Nanobody designs against an ArnR1-like winged helix-turn-helix protein

Target, an archaeal ArnR1-like winged helix-turn-helix domain-containing protein: MMTDWDNISFIVRNKNRRAVFEALENPKTPTNLSEELKINIGFVSNLLIELQERKMIECLSPNEKRNRFYKVTKEGKKIKQLIKKQLFK

Starting nanobody, numbered sequentially along the chain: QVQLVESGGGLVQPGGSLRLSCAASGFTIVYYAMGWYRQAPGKQRELVARFSIVSGIKYADSVKGRFTISGDNAKNTVYLQMNSLKPEDTAVYYCNAKEQDDSPGDKADNYWGQGTQVTVSS

Structure prediction before any mutation:
């Protein structure tokens, strides 16, 4: 079982991964993210797979080939808040 | 344009306190390892305190219990509270920001402030 710290470190230590995770304030497609962040769509797709495997995000339309929207899960929202607050007590 | 601006240095008697500030612009401190280093004349620059969301907080042994690193994400500013100051704490104190990035082929940014003088003397 991954600890909260393991997930925080995983997300923060890779510049592109944290950018994708941060950009998902609202559901977005891989194309939306690629255009917004100026990251190659293949790299975006790989980052989404990694985040989904860690249950940080989920696909809202798993049956669709295109326009698959992703959103941050409940666990992912918890990690976002921990990233925002944890270091500056 | 990236900038780190230190302030709060000065002359203080032994046993006194100072609070250093490092105001950052051009980047968000949350994704950086933020740190304070110091350099006394004729000595190598040494870590005083550093924090990173990835690795947590680290202090030099010589300052543990006396110095506290903290930050205010809303102001994009990092602080060093220095209590029980000693003459051996006399140095120029530098703010450092190093990007947390393990991406292949990427260069992690590493920024330094201009430094602020702290002098502890009777």
């Amino acid at each position: 079982m991954m600890t909260d710290w393991d997930n925080i470190s995983f997300i923060v230590r890779n510049k592109n991964r944290r950018a994708v995770f941060e950009a998902l304030e609202n559901p977005k497609t891989p194309t939306n993210l690629s255009e917004e962040l100026k990251i190659n769509i293949g790299f975006v797709s790989n980052l989404l797979i990694e985040l989904q495997e860690r249950k940080m995000i989920e696909c809202l339309s798993p049956n669709e080939k295109r326009n698959r929207f992703y959103k941050v899960t409940k666990e992912g929202k918890k990690i976002k808040q921990l990233i925002k607050k944890q270091l500056f007590k | 344009q990236v900038q780190l601006v230190e302030s709060g240095g000065g002359l203080v008697q032994p046993g006194g306190s100072l609070r250093l500030s490092c105001a950052a612009s051009g980047f968000t401190i949350v994704y950086y390892a933020m740190g304070w280093y110091r350099q006394a004349p004729g000595k190598q620059r040494e870590l005083v305190a550093r924090f990173s969301i990835v690795s947590g907080i680290k202090y030099a042994d010589s300052v543990k219990g006396r110095f506290t690193i903290s930050g205010d994400n809303a102001k994009n500013t990092v602080y060093l509270q220095m209590n029980s100051l000693k003459p051996e704490d006399t140095a120029v104190y530098y703010c450092n920001a190093k990007e947390q990035d393990d991406s292949p082929g990427d260069k992690a940014d590493n920024y330094w402030g201009q430094g602020t003088q702290v002098t502890v003397s009777s």

Nothing here is tested at the bench, and all structures and effects on binding are model predictions.

Design 1. With Y31H/Q100W, the modelled complex seems more loosely bound than the start. Binder Y31, in CDR1, originally rests against target V12, R18 and E22 and hydrogen-bonds to E22, while Q100, in CDR3, makes a backbone hydrogen bond to target R18. The mutant cannot be placed reliably. A shorter ring at 31 or extra bulk at 100 could be responsible, and neither mutation is kept.

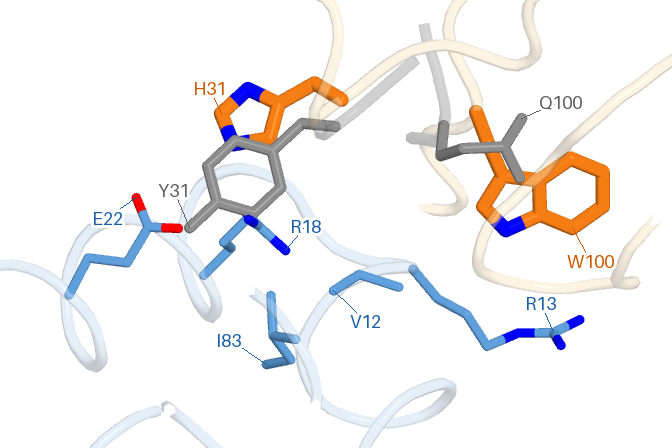
Y31H/Q100W near target V12, R13, R18, E22 and I83, with old side chains gray, new ones orange and target residues blue. Each close-up shows one of several predicted models, with close polar atoms joined by dashes; the description keeps to bonds found in a majority of the models.

Design 2. Adding Q100L to the binder should make binding tighter. Leucine keeps the backbone hydrogen bond to target R18 and adds contact with target V12, a nonpolar surface that plausibly suits it better than it suits an amide. This becomes the current lead.

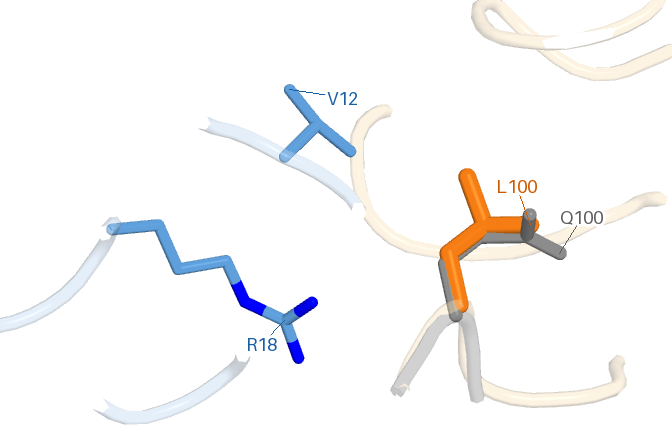
Q100L beside target V12 and R18.

Design 3. With Y31F/S52N/L100F in place, predicted binding is weaker than for the current lead. No dependable binding mode emerges. F31 lacks the hydroxyl that presumably bonds to target E22, F100 puts a ring where leucine meets target V12, and N52 replaces a CDR2 serine with no lasting contact. Their effects cannot be separated, and the lead stands.

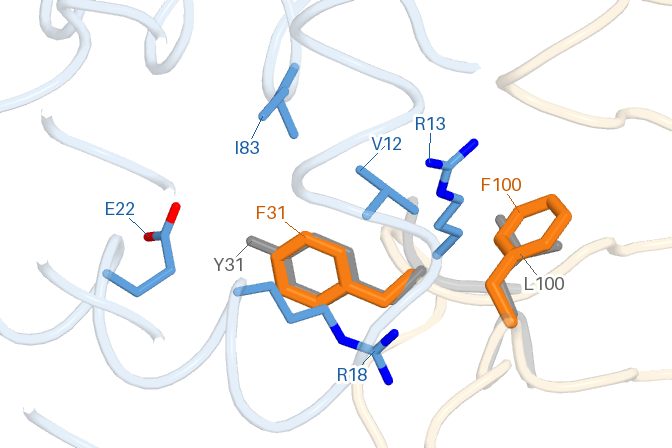
Y31F and L100F with target V12, R13, R18, E22 and I83.

Design 4. With V30I/S103D, the complex seems more tightly bound in the model. I30 touches target I83 as valine did, while D103 trades serine's hydrogen bond to target N14 for a glancing contact. Binder D102 now bonds to N14, and framework G71 and N73 gain hydrogen bonds to the backbone of target F88 and Q86, respectively, although L100 loses V12. The benefit may come from this resettling. Both mutations carry forward.

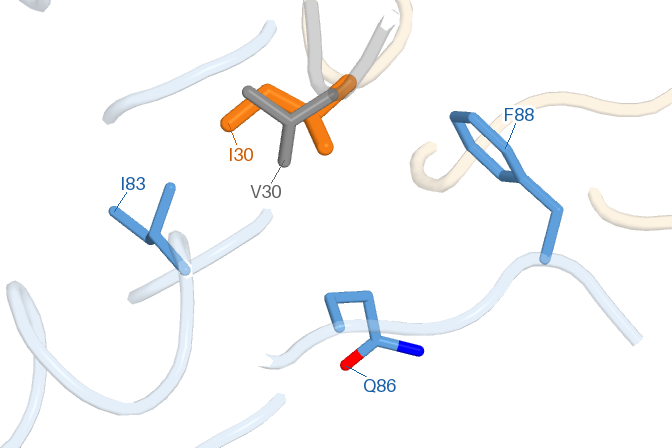
V30I with target I83, Q86 and F88.

Design 5. Adding F51Y/S52F/D103E is expected to weaken binding. In CDR2, Y51 contacts target L87 as well as F88, and F52 grazes L87. E103 hydrogen-bonds to target N14, and binder V54 gains target S9. However, the binder's I30 loses I83, V54 loses R13 and G71 loses its bond to F88. The larger side chains may shift the binder at a net cost, and they are dropped.

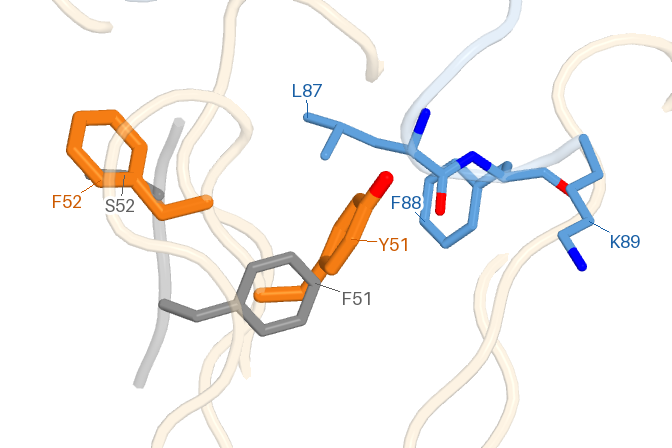
F51Y/S52F near target L87, F88 and K89.

Design 6. With I30L/D102L in place, predicted binding is far weaker than for the current lead, and the binder's position becomes uncertain. Binder D102 normally holds target R13 through a salt bridge, close contact and a backbone hydrogen bond, and also bonds to N14. Leucine cannot supply the charge, a likely cause, but L30 also reshapes the side chain facing target I83. Neither is retained.

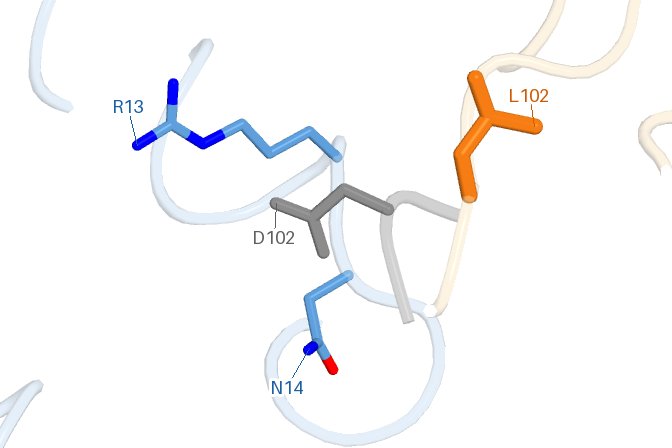
D102L beside target R13 and N14.

Design 7. With I29Y/V54K, the modelled complex seems much more loosely bound. Y29 reaches target F88 where isoleucine had no stable partner, and binder I53 gains target W5. K54, though, gives up valine's contact with target R13, and the G71 bond to F88 disappears. Repulsion between lysine and arginine may contribute, as may the bulk of Y29. The lead is unchanged.

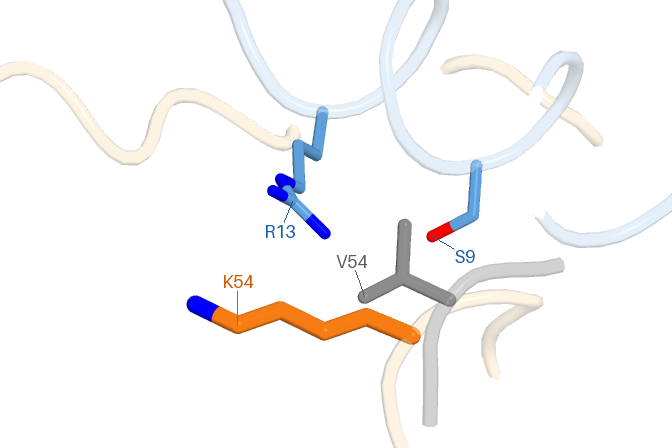
V54K near target S9 and R13.

Design 8. Adding T28D/V54L should tighten binding. Where V54 meets only target R13, L54 spreads across S9, V12 and R13 on the same helix. Position 28, in CDR1, has no consistent contact before or after. Leucine's longer nonpolar reach is the more visible explanation, though it is not tested alone. The pair enters the current lead.

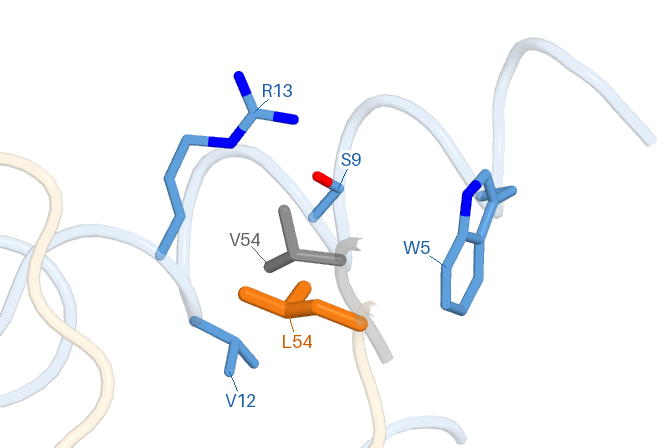
V54L with target W5, S9, V12 and R13.

Design 9. With A33T/D101N/D106T in place, predicted binding is about the same as for the current lead. N101 preserves aspartate's contact with target K15 and the hydrogen bond to its backbone, suggesting that charge is dispensable here. Position 33 stays off the target, and T106 skims target N16 where aspartate skimmed K15 and N16. Binder L54 gains target W5 and D109 forms a salt bridge with K15, without net benefit. The lead stays.

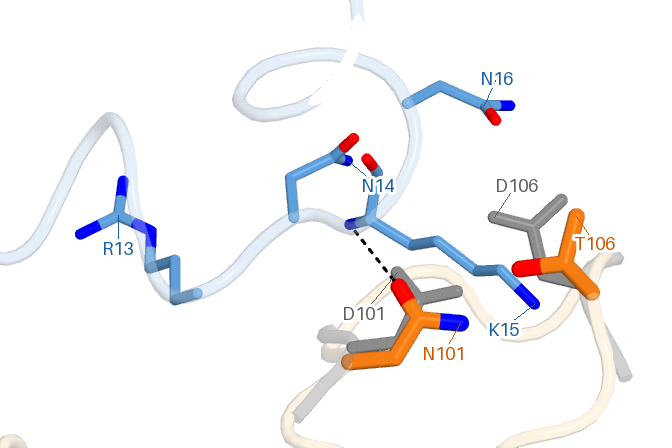
D101N/D106T near target R13, N14, K15 and N16.

Design 10. With L100D, the complex seems far more loosely bound, and the model finds no trustworthy arrangement. Leucine's bond to target R18 uses the backbone, so it says little about which side chain belongs here. A carboxylate near nonpolar target V12 may be costly to desolvate, despite the nearby arginine. L100 remains.

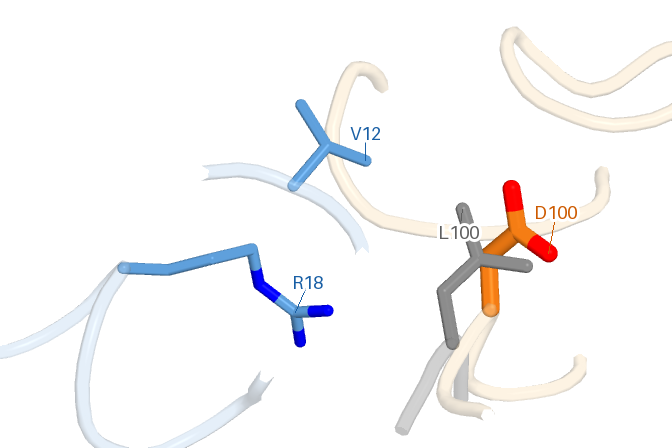
L100D beside target V12 and R18.

Design 11. Adding Y31D should make binding much weaker. Tyrosine spans target V12, R18, E22 and I83 and hydrogen-bonds to E22, whereas the mutant has no well-defined placement. Aspartate probably leaves that surface uncovered while bringing like charge toward E22. Y31 remains.

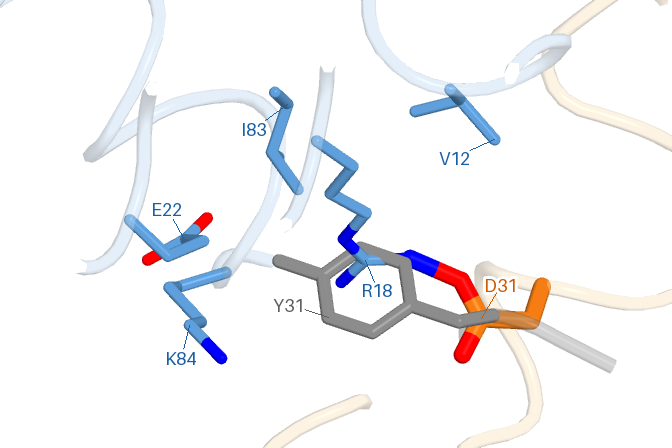
Y31D among target V12, R18, E22, I83 and K84.

Design 12. With Y31R/D103L in place, predicted binding falls far below the current lead, again without a reliable docking. Arginine could in principle pair with target E22, but it lacks tyrosine's ring and may repel target R18. L103 replaces an aspartate that only brushes target N14, and its share is unknown. Both are discarded.

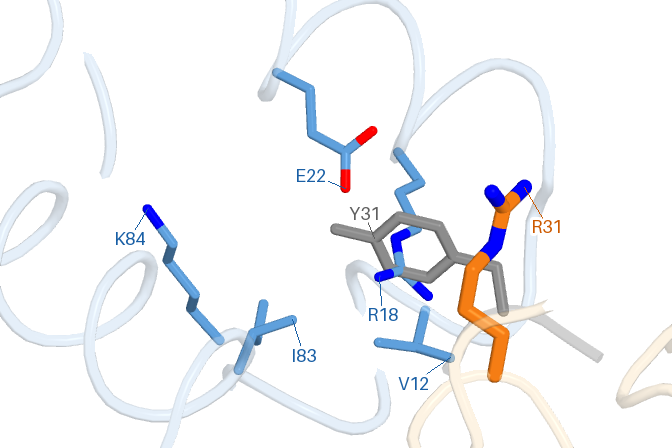
Y31R among target V12, R18, E22, I83 and K84.

Design 13. With L100W, the modelled complex seems much more loosely bound. The backbone bond to target R18 survives, and binder I30, I53 and E99 even gain contacts with target L87, I83 and R18, respectively. The contacts do not explain the drop, though the indole may be too large to fit comfortably. Leucine stays.

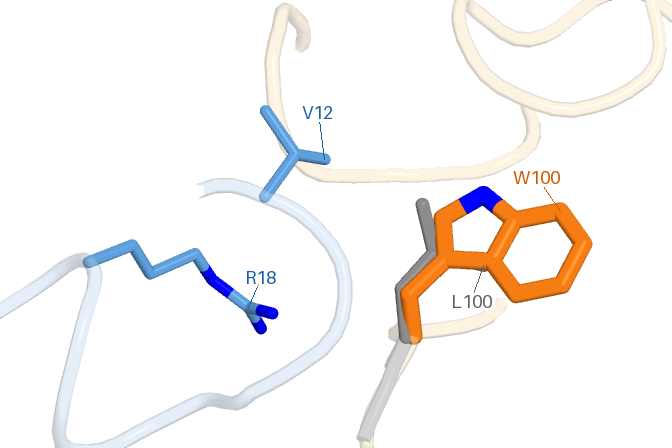
L100W beside target V12 and R18.

Design 14. Adding D106T alone should make no real difference to binding. A faint contact with target K15 and N16 becomes a faint contact with N16 only, consistent with a peripheral CDR3 position. The mutation is not kept.

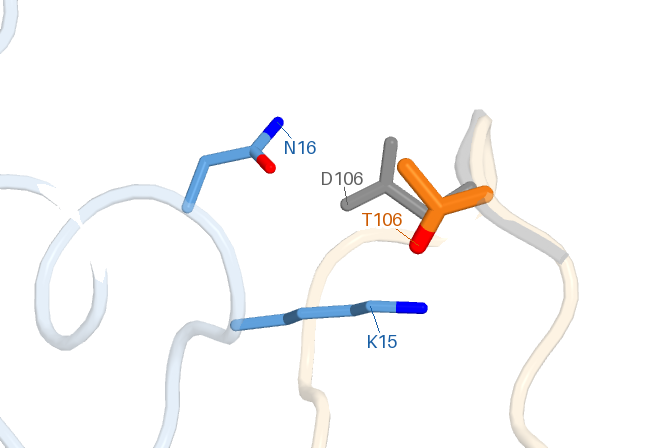
D106T near target K15 and N16.

Design 15. With I30V/F51Q/D106K in place, predicted binding is stronger than for the current lead. The restored V30 sits against target K84 and L87, where isoleucine only grazed I83 and K84. Q51 keeps phenylalanine's contact with target F88, adds L87 and hydrogen-bonds to the L87 backbone. Binder I29 and I53 also gain L87, and N73 bonds to the backbone of target K85, while K106 merely brushes target N16. A closer fit around the target's C-terminal end is the likely gain, though no single mutation can be credited. All three carry forward.

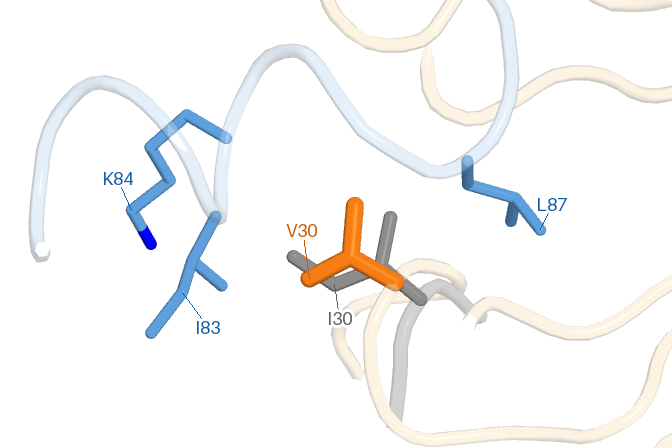
I30V with target I83, K84 and L87.

Design 16. With I29V/I53T, the complex seems more loosely bound in the model. V29 holds target L87 but loses F88. T53 keeps target V12 and Q86 but loses W5 and L87, and binder N73 loses its bond to K85. The smaller side chains probably cover too little nonpolar surface, so both isoleucines stay.

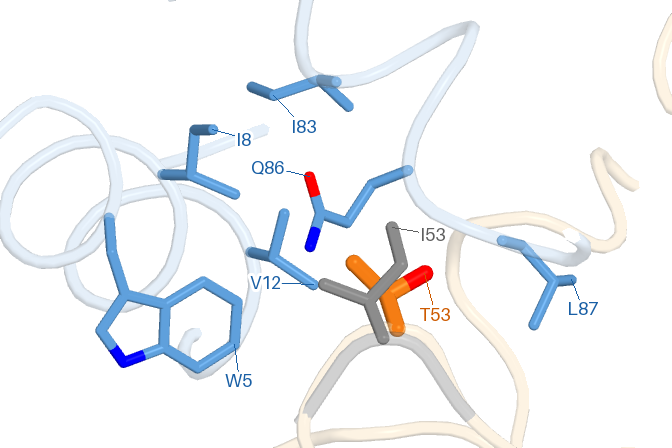
I53T among target W5, I8, V12, I83, Q86 and L87.

Design 15 is the best overall, with a confidently modelled interface and far better predicted binding than the start. It carries T28D/F51Q/V54L/Q100L/S103D/D106K, and its D28 now forms a salt bridge with target K84.

Final nanobody: QVQLVESGGGLVQPGGSLRLSCAASGFDIVYYAMGWYRQAPGKQRELVARQSILSGIKYADSVKGRFTISGDNAKNTVYLQMNSLKPEDTAVYYCNAKELDDDPGKKADNYWGQGTQVTVSS

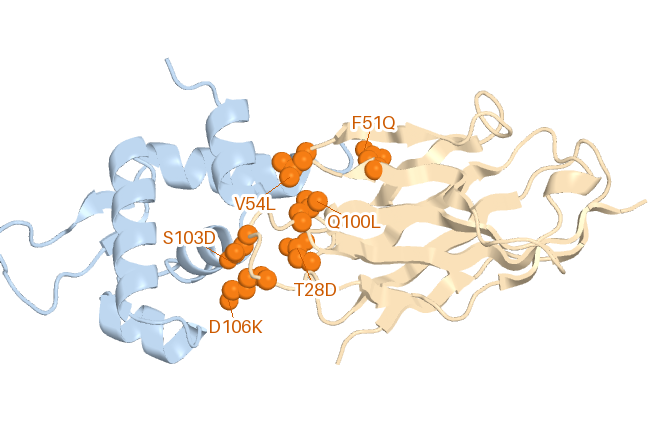
The final complex, with the target pale blue, the binder pale orange and side chains that differ from the start as orange spheres.

The predictions favor aliphatic coverage of the target's first helix and C-terminal end: binder I29 and V30 around L87, I53 between W5, V12 and L87, and L54 along S9, V12 and R13. Q51 and framework N73 add hydrogen bonds to the C-terminal backbone, and framework V78 rests on target F88. Position 31 appears to want tyrosine, which both covers V12 and I83 and bonds to E22. Every design replacing it fares worse, although only aspartate is tried alone.

In CDR3, the predictions favor acidic residues facing the target's basic patch, with E99 at K15 and R18, D102 at R13 and D109 at K15. Position 100 does best with a medium-sized nonpolar leucine, while 101 appears to accept asparagine and 106 is tolerant. They argue against aspartate at 31 or 100 and tryptophan at 100. Less certainly, because these mutations come in combinations, they also disfavor lysine at 54, leucine at 102, larger aromatics at 51 and 52, and smaller side chains at 29 and 53.